Substitutions in an antibody Fv against a winged helix-turn-helix domain

The target was a winged helix-turn-helix domain-containing protein from Eubacteriales, and the sequence used may be just one domain of it. The site spanned helices near its N-terminus, the loop between them and the C-terminal tail. The structures and binding effects described here are all model predictions, not experimental results.

Target sequence: MTHHEFAVLAYLARHPGWVFSASQIYEAVWDRDGEHCGTAVASVISQIRRKLTPDTPKGGYIRTVLGSGYKFESVI

Starting Fv: VH: QVQLVQSGAEVKKPGASVKVSCKASGYTIARYVTHWVRQAPGQGLEYMGWIYALLGMINYAQKFQGRVTMTRDTSISTVYMEVRRLRSDDTAVYYCATWLYYSEVWGQGTLVTVSS VL: DIVMTQSPSSLSASVGDRVTITCRASQNILNLVHWYQHEPGKAPKLLIYAASNLQGGVTSRFSGSGSGTDFTLTISTLQPEDFATYYCLQAFSISETFGGGTKVDIK

Predicted structure:
């Protein structure tokens, strides 16, 4: 996984179940203004899902919340 | 039941090191970030940093950079936090904590006393 | 690190009073603040997450508001069990930080 992929996963994992918008994730991980952030964050999330849970297209650790953002979700 | 159990109280001299353990039961510690927080007597809560054991990712609060080391042993469901070059103002209760789907689990706290 | 400036540092109040506590962040942190209640000898207790969401099992006397840099915790009708110290925690940054705390004492 790339630096941003690790960082995004860890960022979400700090507060499981908490929904973070793409701009929240981008500003925290890329350390800059959230403009044009949606494509970058979605691309990184897609790569995390593909690398960690390739047999689960909707992602095992990361759940998309339509219209809101992303959350960490793992089985205990 | 989900639980975090910390190692017992310690008394140390200035210049020594202390390593506090935090053992999880009822969940897979590697899958979640574990946070470390302390409170010195008469002081507020102070955030120290976090460890994500699955990926070996660690973040230290700026104040603790260079003096604190966090490690893990996922085979025994345990994370560790070590403070080196102890000073008297490191006397505090140290807590580990984690979020589990809007549920926070806190360890019972570990009193570390640094006295000459 | 993001500095969270909490005020007041202490206050005295009576049972039944409305209590308001504020935090100001050193930069825009959106709505990414938690509020905690802490009694000496116990672990901190989460009250409010993401500025305004009441944690499950927490009495609705507690409420939170704010976004950007200014955040408020309100206790609508103070009860005896509410005499404690309250902290805000910013979770916007990877390096989280607490405010300095507000001690609520009996008047």
């Amino acid at each position: 996984m790339t630096h941003h992929e690790f960082a995004v996963l860890a960022y979400l994992a700090r507060h499981p179940g908490w929904v973070f918008s793409a701009s929240q994730i981008y500003e925290a991980v890329w350390d800059r203004d959230g403009e044009h952030c949606g494509t970058a964050v979605a691309s990184v999330i897609s790569q995390i899902r593909r690398k960690l849970t390739p047999d689960t297209p909707k992602g095992g650790y990361i759940r998309t919340v339509l219209g809101s953002g992303y959350k960490f979700e793992s089985v205990i | 039941q989900v639980q975090l159990v910390q190692s017992g109280a310690e008394v140390k001299k200035p210049g020594a090191s202390v390593k506090v353990s935090c053992k999880a039961s009822g969940y897979t510690i590697a899958r979640y970030v574990t946070h470390w927080v302390r409170q010195a007597p008469g002081q507020g809560l102070e955030y120290m940093g976090w460890i994500y054991a699955l990926l070996g990712m660690i973040n230290y609060a700026q104040k603790f950079q260079g003096r604190v080391t966090m490690t893990r042993d996922t085979s025994i469901s345990t994370v560790y936090m070590e403070v080196r070059r102890l000073r008297s103002d490191d006397t505090a209760v140290y807590y580990c904590a984690t979020w589990l789907y809007y549920s926070e689990v806190w360890g019972q706290g570990t009193l570390v006393t640094v006295s000459s | 690190d993001i500095v969270m400036t909490q005020s007041p540092s202490s206050l005295s109040a009576s049972v039944g009073d409305r209590v308001t506590i504020t935090c100001r962040a050193s930069q825009n942190i959106l709505n990414l603040v938690h509020w905690y209640q802490h009694e000496p000898g116990k672990a901190p207790k989460l009250l409010i997450y993401a500025a305004s969401n009441l944690q499950g099992g927490v009495t609705s006397r507690f409420s939170g508001s704010g976004s950007g840099t200014d955040f408020t915790l309100t206790i609508s009708t103070l009860q005896p069990e509410d005499f404690a110290t309250y902290y805000c925690l910013q979770a916007f940054s990877i390096s989280e930080t607490f405010g300095g705390g507000t001690k609520v004492d009996i008047k």

HC and LC mark the antibody's heavy and light chains, each numbered sequentially, and residues without a chain label belong to the target. Initially, HC CDR2 covered Phe6, Leu9 and Ala10, both chains surrounded Arg14 and His15, LC CDR1 lay against Trp18, Phe20 and Gln24, and HC CDR1 and CDR3 reached the tail around Ser74. This design served as the current lead until a variant outranked it.

Trial 1 was HC Tyr102Phe, in CDR3, where the tyrosine lay against Gly17 and hydrogen-bonded to its backbone. The variant was predicted to bind worse. Phenylalanine touched Gly17 and Trp18 but had no hydroxyl for that bond, and LC His34 also lost its hydrogen bond to His15. Either loss may have contributed.

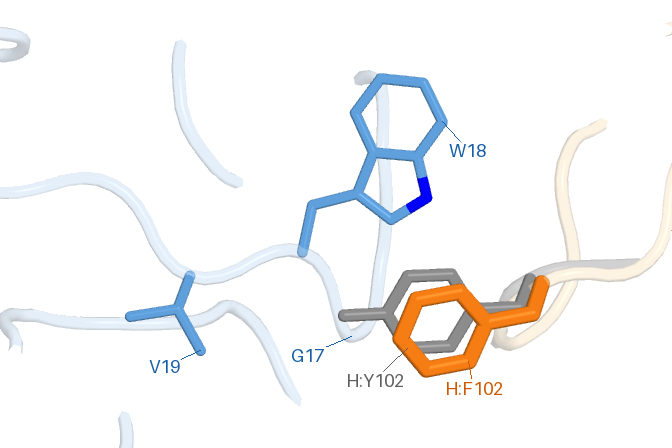
HC Tyr102Phe near Gly17, Trp18 and Val19, with the old side chain in gray, the new one in orange and target residues in blue. Throughout, dashed lines are the polar contacts of just the one model drawn; the text goes by what most predictions agree on, which may be fewer bonds.

Trial 2 combined HC Arg31Lys and LC Leu32Phe, both in CDR1 loops. The arginine had bonded to the Val75 backbone, while the leucine rested on Trp18, Phe20 and Gln24. Predicted affinity was lower. Lysine bonded to the Ile76 backbone instead, phenylalanine traded Gln24 for Tyr11, and HC His35 lost its bond to Arg14. A bulky ring may have shifted the fit, but the two substitutions could not be judged separately.

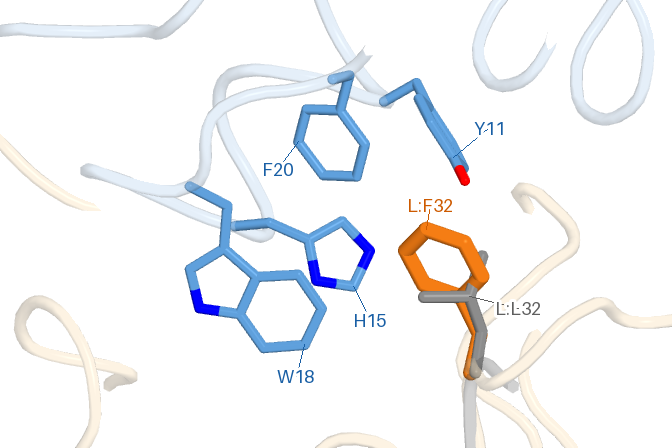
LC Leu32Phe with Tyr11, His15, Trp18 and Phe20, the old binder superimposed on the new pose.

In trial 3, HC Tyr101Asp replaced a CDR3 ring lying against Glu73 and Ser74. The ranking was essentially unchanged, so the tyrosine stayed. Aspartate hydrogen-bonded to the Ser74 backbone, which perhaps made up for the lost ring.

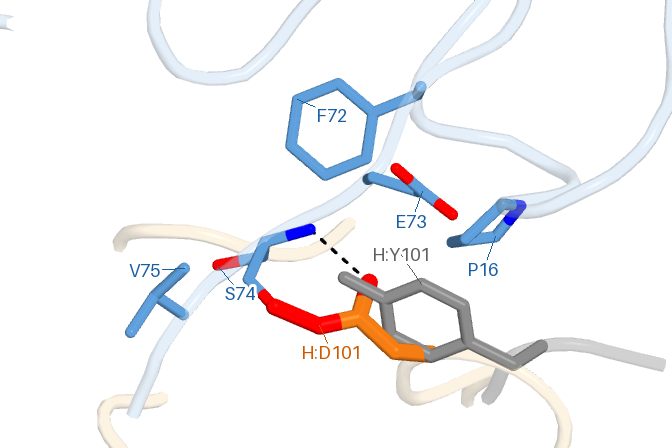
HC Tyr101Asp beside Pro16, Glu73 and Ser74.

Trial 4 exchanged the same tyrosine, with its Glu73 and Ser74 contacts, through HC Tyr101Val. This was expected to be a weaker binder. Valine only grazed Pro16. Being short and nonpolar, it apparently offered the tail neither tyrosine's reach nor aspartate's hydrogen bond.

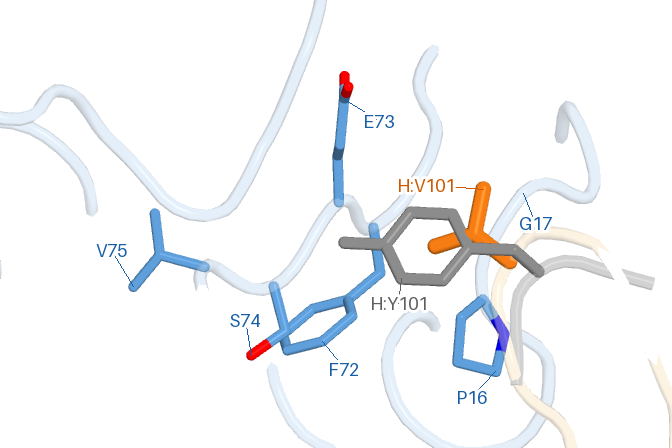
HC Tyr101Val with Pro16, Gly17, Glu73 and Ser74.

Trial 5 paired LC Leu30Pro in CDR1 with LC Ala50Ser in CDR2, at positions touching Gln24 and Trp18, respectively. Predicted affinity stayed about level, and neither was kept. Both contacts survived, and serine added a hydrogen bond to Trp18 without evident benefit to the pair.

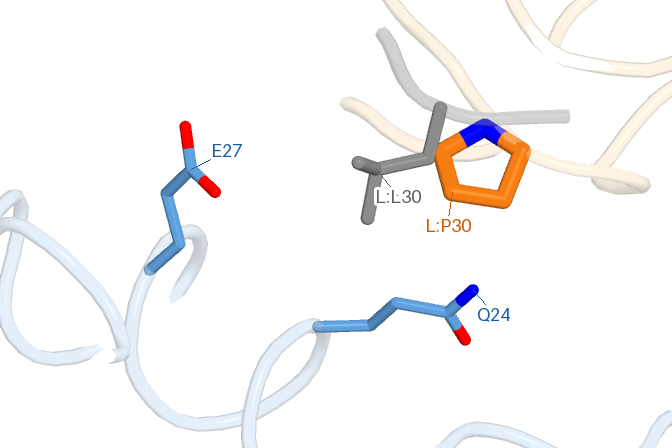
LC Leu30Pro next to Gln24 and Glu27.

Trial 6 brought together LC Leu32Ile and, in CDR3, LC Ala91Gly. The leucine touched Trp18, Phe20 and Gln24, while the alanine sat against His15 and Trp18 and bonded through its backbone to Arg14. The pair was predicted to bind better and became the current lead. Isoleucine retained Trp18 and Phe20, and the glycine backbone bonded to both Arg14 and His15. Removing the methyl group may have let the loop approach His15 more favorably, though either substitution could have supplied the gain.

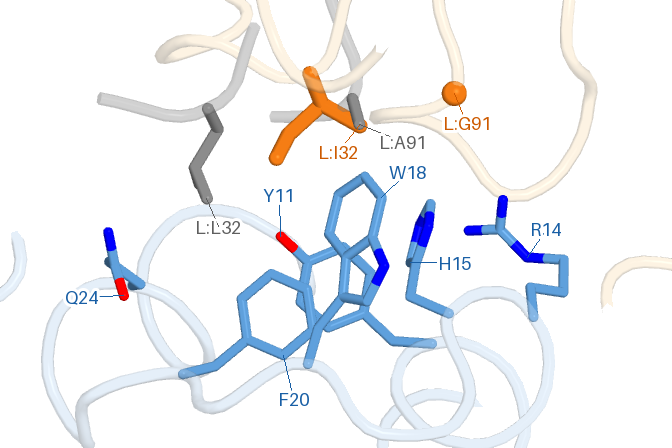
LC Leu32Ile and LC Ala91Gly around Arg14, His15, Trp18 and Phe20.

Trial 7 made HC Thr28Ser and LC Asn28Asp, one in each CDR1. The threonine had no consistent target contact, and the asparagine hydrogen-bonded to Glu27. The variant ranked lower. Neither new residue engaged the target steadily. Swapping a hydrogen-bond donor for a negative charge beside a glutamate was the likelier cause, although it was not tested alone.

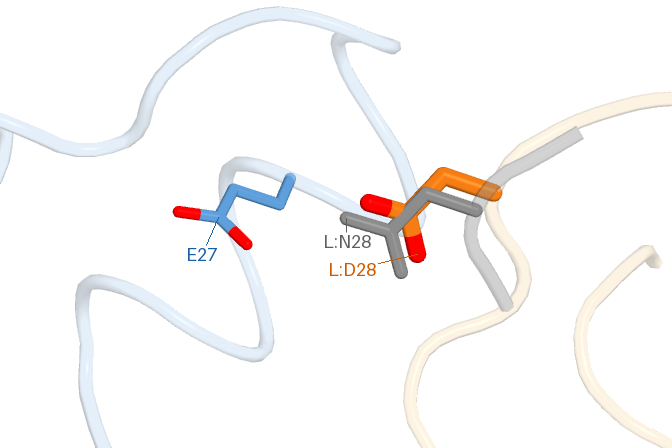
LC Asn28Asp and Glu27.

Trial 8 tested HC Leu55Asn in CDR2 with LC Ile32Val. The leucine had been against Leu52, and the isoleucine against Trp18 and Phe20. The design ranked far lower, and its placement on the target was too uncertain for contacts to be read. Both substitutions removed hydrophobic surface, a plausible but unconfirmed explanation.

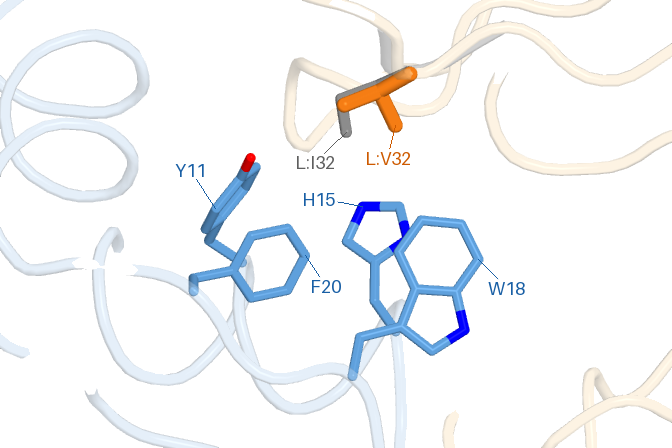
LC Ile32Val with Tyr11, His15, Trp18 and Phe20, the variant superimposed on the earlier design's pose.

Trial 9 was LC Ile32Met alone, again at the residue touching Trp18 and Phe20. It was predicted to stabilize the complex and was carried forward. Methionine kept both aromatic partners and also reached His15. Its long, flexible, unbranched side chain probably fitted among these rings better than isoleucine, which branches close to the backbone.

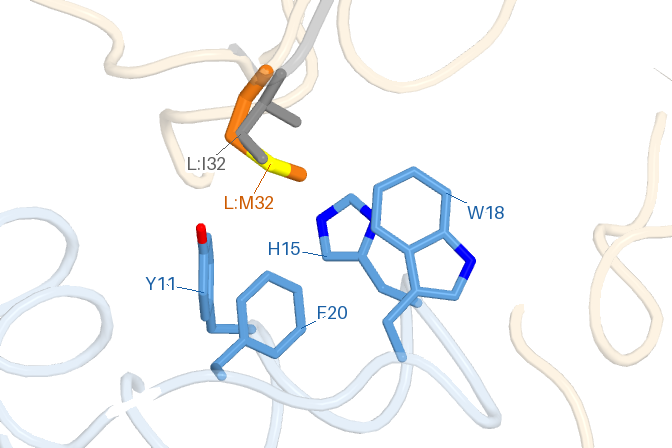
LC Ile32Met among Tyr11, His15, Trp18 and Phe20.

Trial 10 revisited HC Tyr102Phe in the current lead, where tyrosine bonded to the Gly17 backbone and touched Trp18. This time the ranking hardly moved, and tyrosine was retained. Phenylalanine made no lasting contact, so the contacts did not explain the tolerance. The hydroxyl's value seemed to depend on the surrounding design.

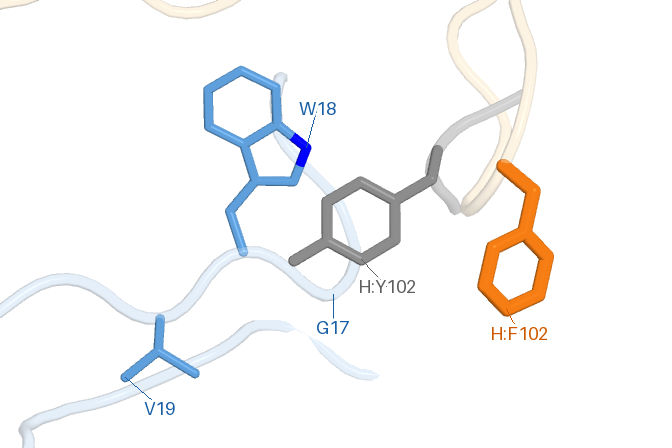
HC Tyr102Phe alongside Gly17, Trp18 and Val19.

Trial 11, HC Met57Val, altered a CDR2 residue spread across Phe6, Leu9 and Ala10. Predicted affinity was much lower. Valine still touched Phe6 and Ala10 but missed Leu9, and HC Trp50 came away from Phe6. This nonpolar helix face seemed to need a side chain with more reach.

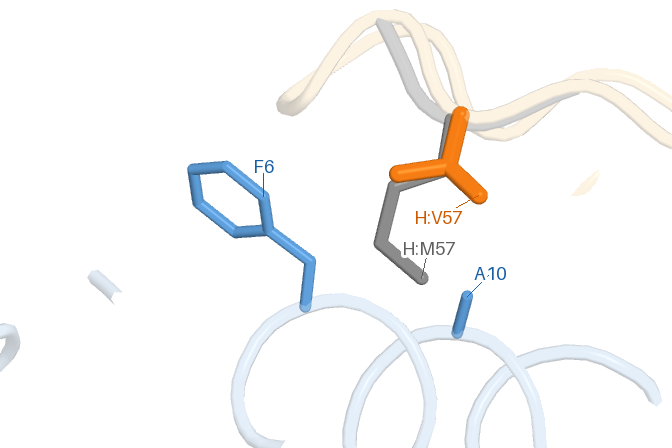
HC Met57Val against Phe6 and Ala10, the old binder overlaid on the new pose.

In trial 12, LC Met32Tyr replaced the side chain lying among His15, Trp18 and Phe20. The result was expected to be a much weaker binder. Tyrosine kept Trp18 and Phe20, touched Gln24 and bonded to the Val19 backbone, but it left His15, and LC Gly91 lost its His15 bond too. The rigid ring likely disturbed the fit around that histidine by more than its new contacts could repay.

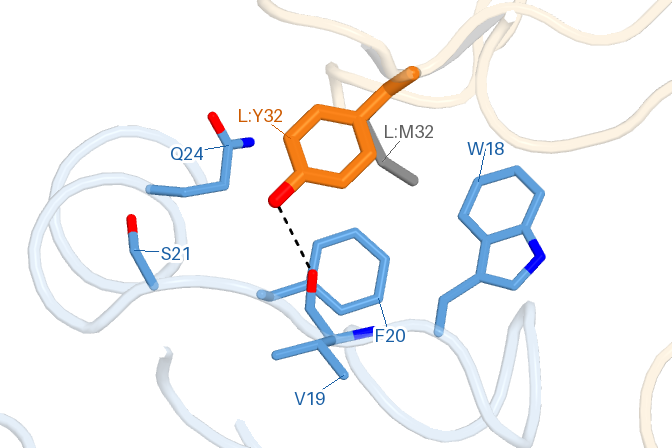
LC Met32Tyr with Trp18, Val19, Phe20 and Gln24, the old binder overlaid on the new pose.

Trial 13 was HC Arg31Gly. In the current lead, the arginine bonded to the Ser74 backbone and lay against Val75. The variant ranked higher and took over as lead. Glycine bonded to Ser74 through its own backbone, while HC Leu54 gained Ile76, HC Leu55 gained Tyr61 and HC Met57 gained Met1. Removing the long side chain may have let the HC loops settle closer.

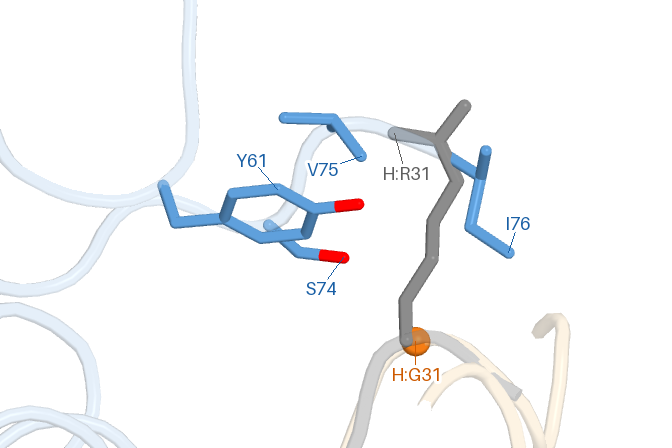
HC Arg31Gly near Tyr61, Ser74, Val75 and Ile76.

Trial 14, HC Ile58Ala, involved a CDR2 residue that only brushed Phe6. It was predicted to bind far worse. Alanine's contact was just as marginal, but the HC Gly31 bond to Ser74 disappeared, as did the HC Leu54 and HC Leu55 contacts with Ile76 and Tyr61. The isoleucine may have mattered indirectly, by supporting the loop's shape.

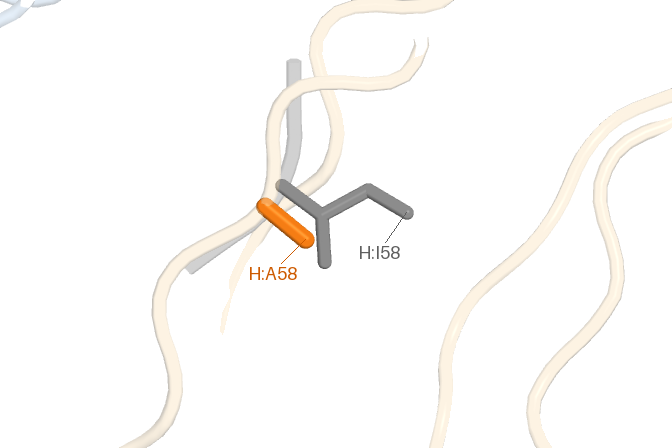
HC Ile58Ala, with no target residue near enough to be drawn.

Trial 15 joined HC Tyr102Phe to LC Gly91Ser. The tyrosine touched Gly17 and Trp18 and bonded to the Gly17 backbone, and the glycine backbone bonded to Arg14 and His15. Predicted affinity was about the same, and neither was adopted. Phenylalanine again lacked a steady contact, while serine maintained bonds to both Arg14 and His15, suggesting that a small polar residue could serve there.

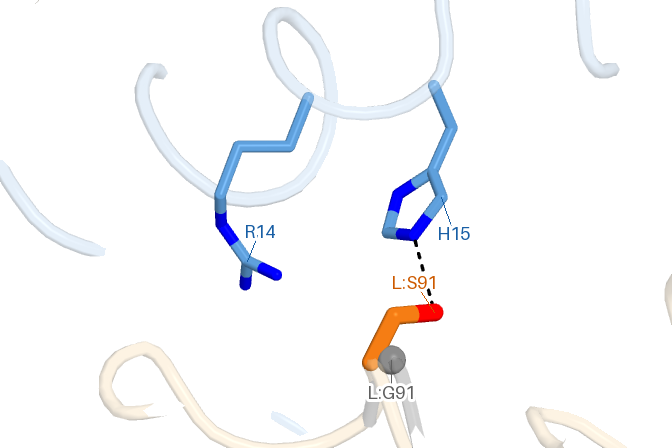
LC Gly91Ser beside Arg14 and His15.

The best design overall was the one from trial 13, carrying HC Arg31Gly, LC Leu32Met and LC Ala91Gly. It ranked far higher than the starting Fv, and its interface was modelled with confidence.

Final Fv: VH: QVQLVQSGAEVKKPGASVKVSCKASGYTIAGYVTHWVRQAPGQGLEYMGWIYALLGMINYAQKFQGRVTMTRDTSISTVYMEVRRLRSDDTAVYYCATWLYYSEVWGQGTLVTVSS VL: DIVMTQSPSSLSASVGDRVTITCRASQNILNMVHWYQHEPGKAPKLLIYAASNLQGGVTSRFSGSGSGTDFTLTISTLQPEDFATYYCLQGFSISETFGGGTKVDIK

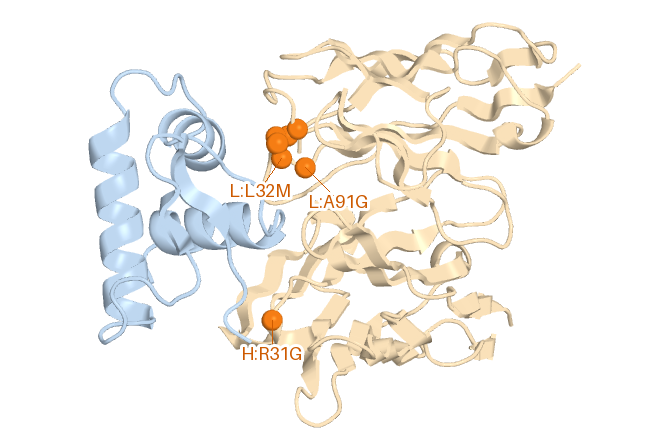
The whole final complex, with the target in pale blue, the binder in pale orange and side chains that differ from the start as orange spheres.

For this target, the predictions favored long, flexible hydrophobic side chains in two places: methionine at HC 57 over Phe6, Leu9 and Ala10, and methionine at LC 32 against His15 and Phe20. Between them, Arg14 was held by HC Trp50 and a salt bridge from LC Glu96, neither of which was varied, and glycine or serine at LC 91 bonded to Arg14 and His15. Toward the tail, the predictions favored glycine at HC 31 and either tyrosine or aspartate at HC 101, all able to reach Ser74. Tyrosine at HC 102 and isoleucine at HC 58 were the safer choices, though the latter hardly met the target.

The predictions disfavored valine at HC 57 or HC 101, alanine at HC 58 and tyrosine at LC 32. On weaker evidence from paired substitutions, they also argued against phenylalanine or valine at LC 32, asparagine at HC 55 and an acidic residue at LC 28 facing Glu27.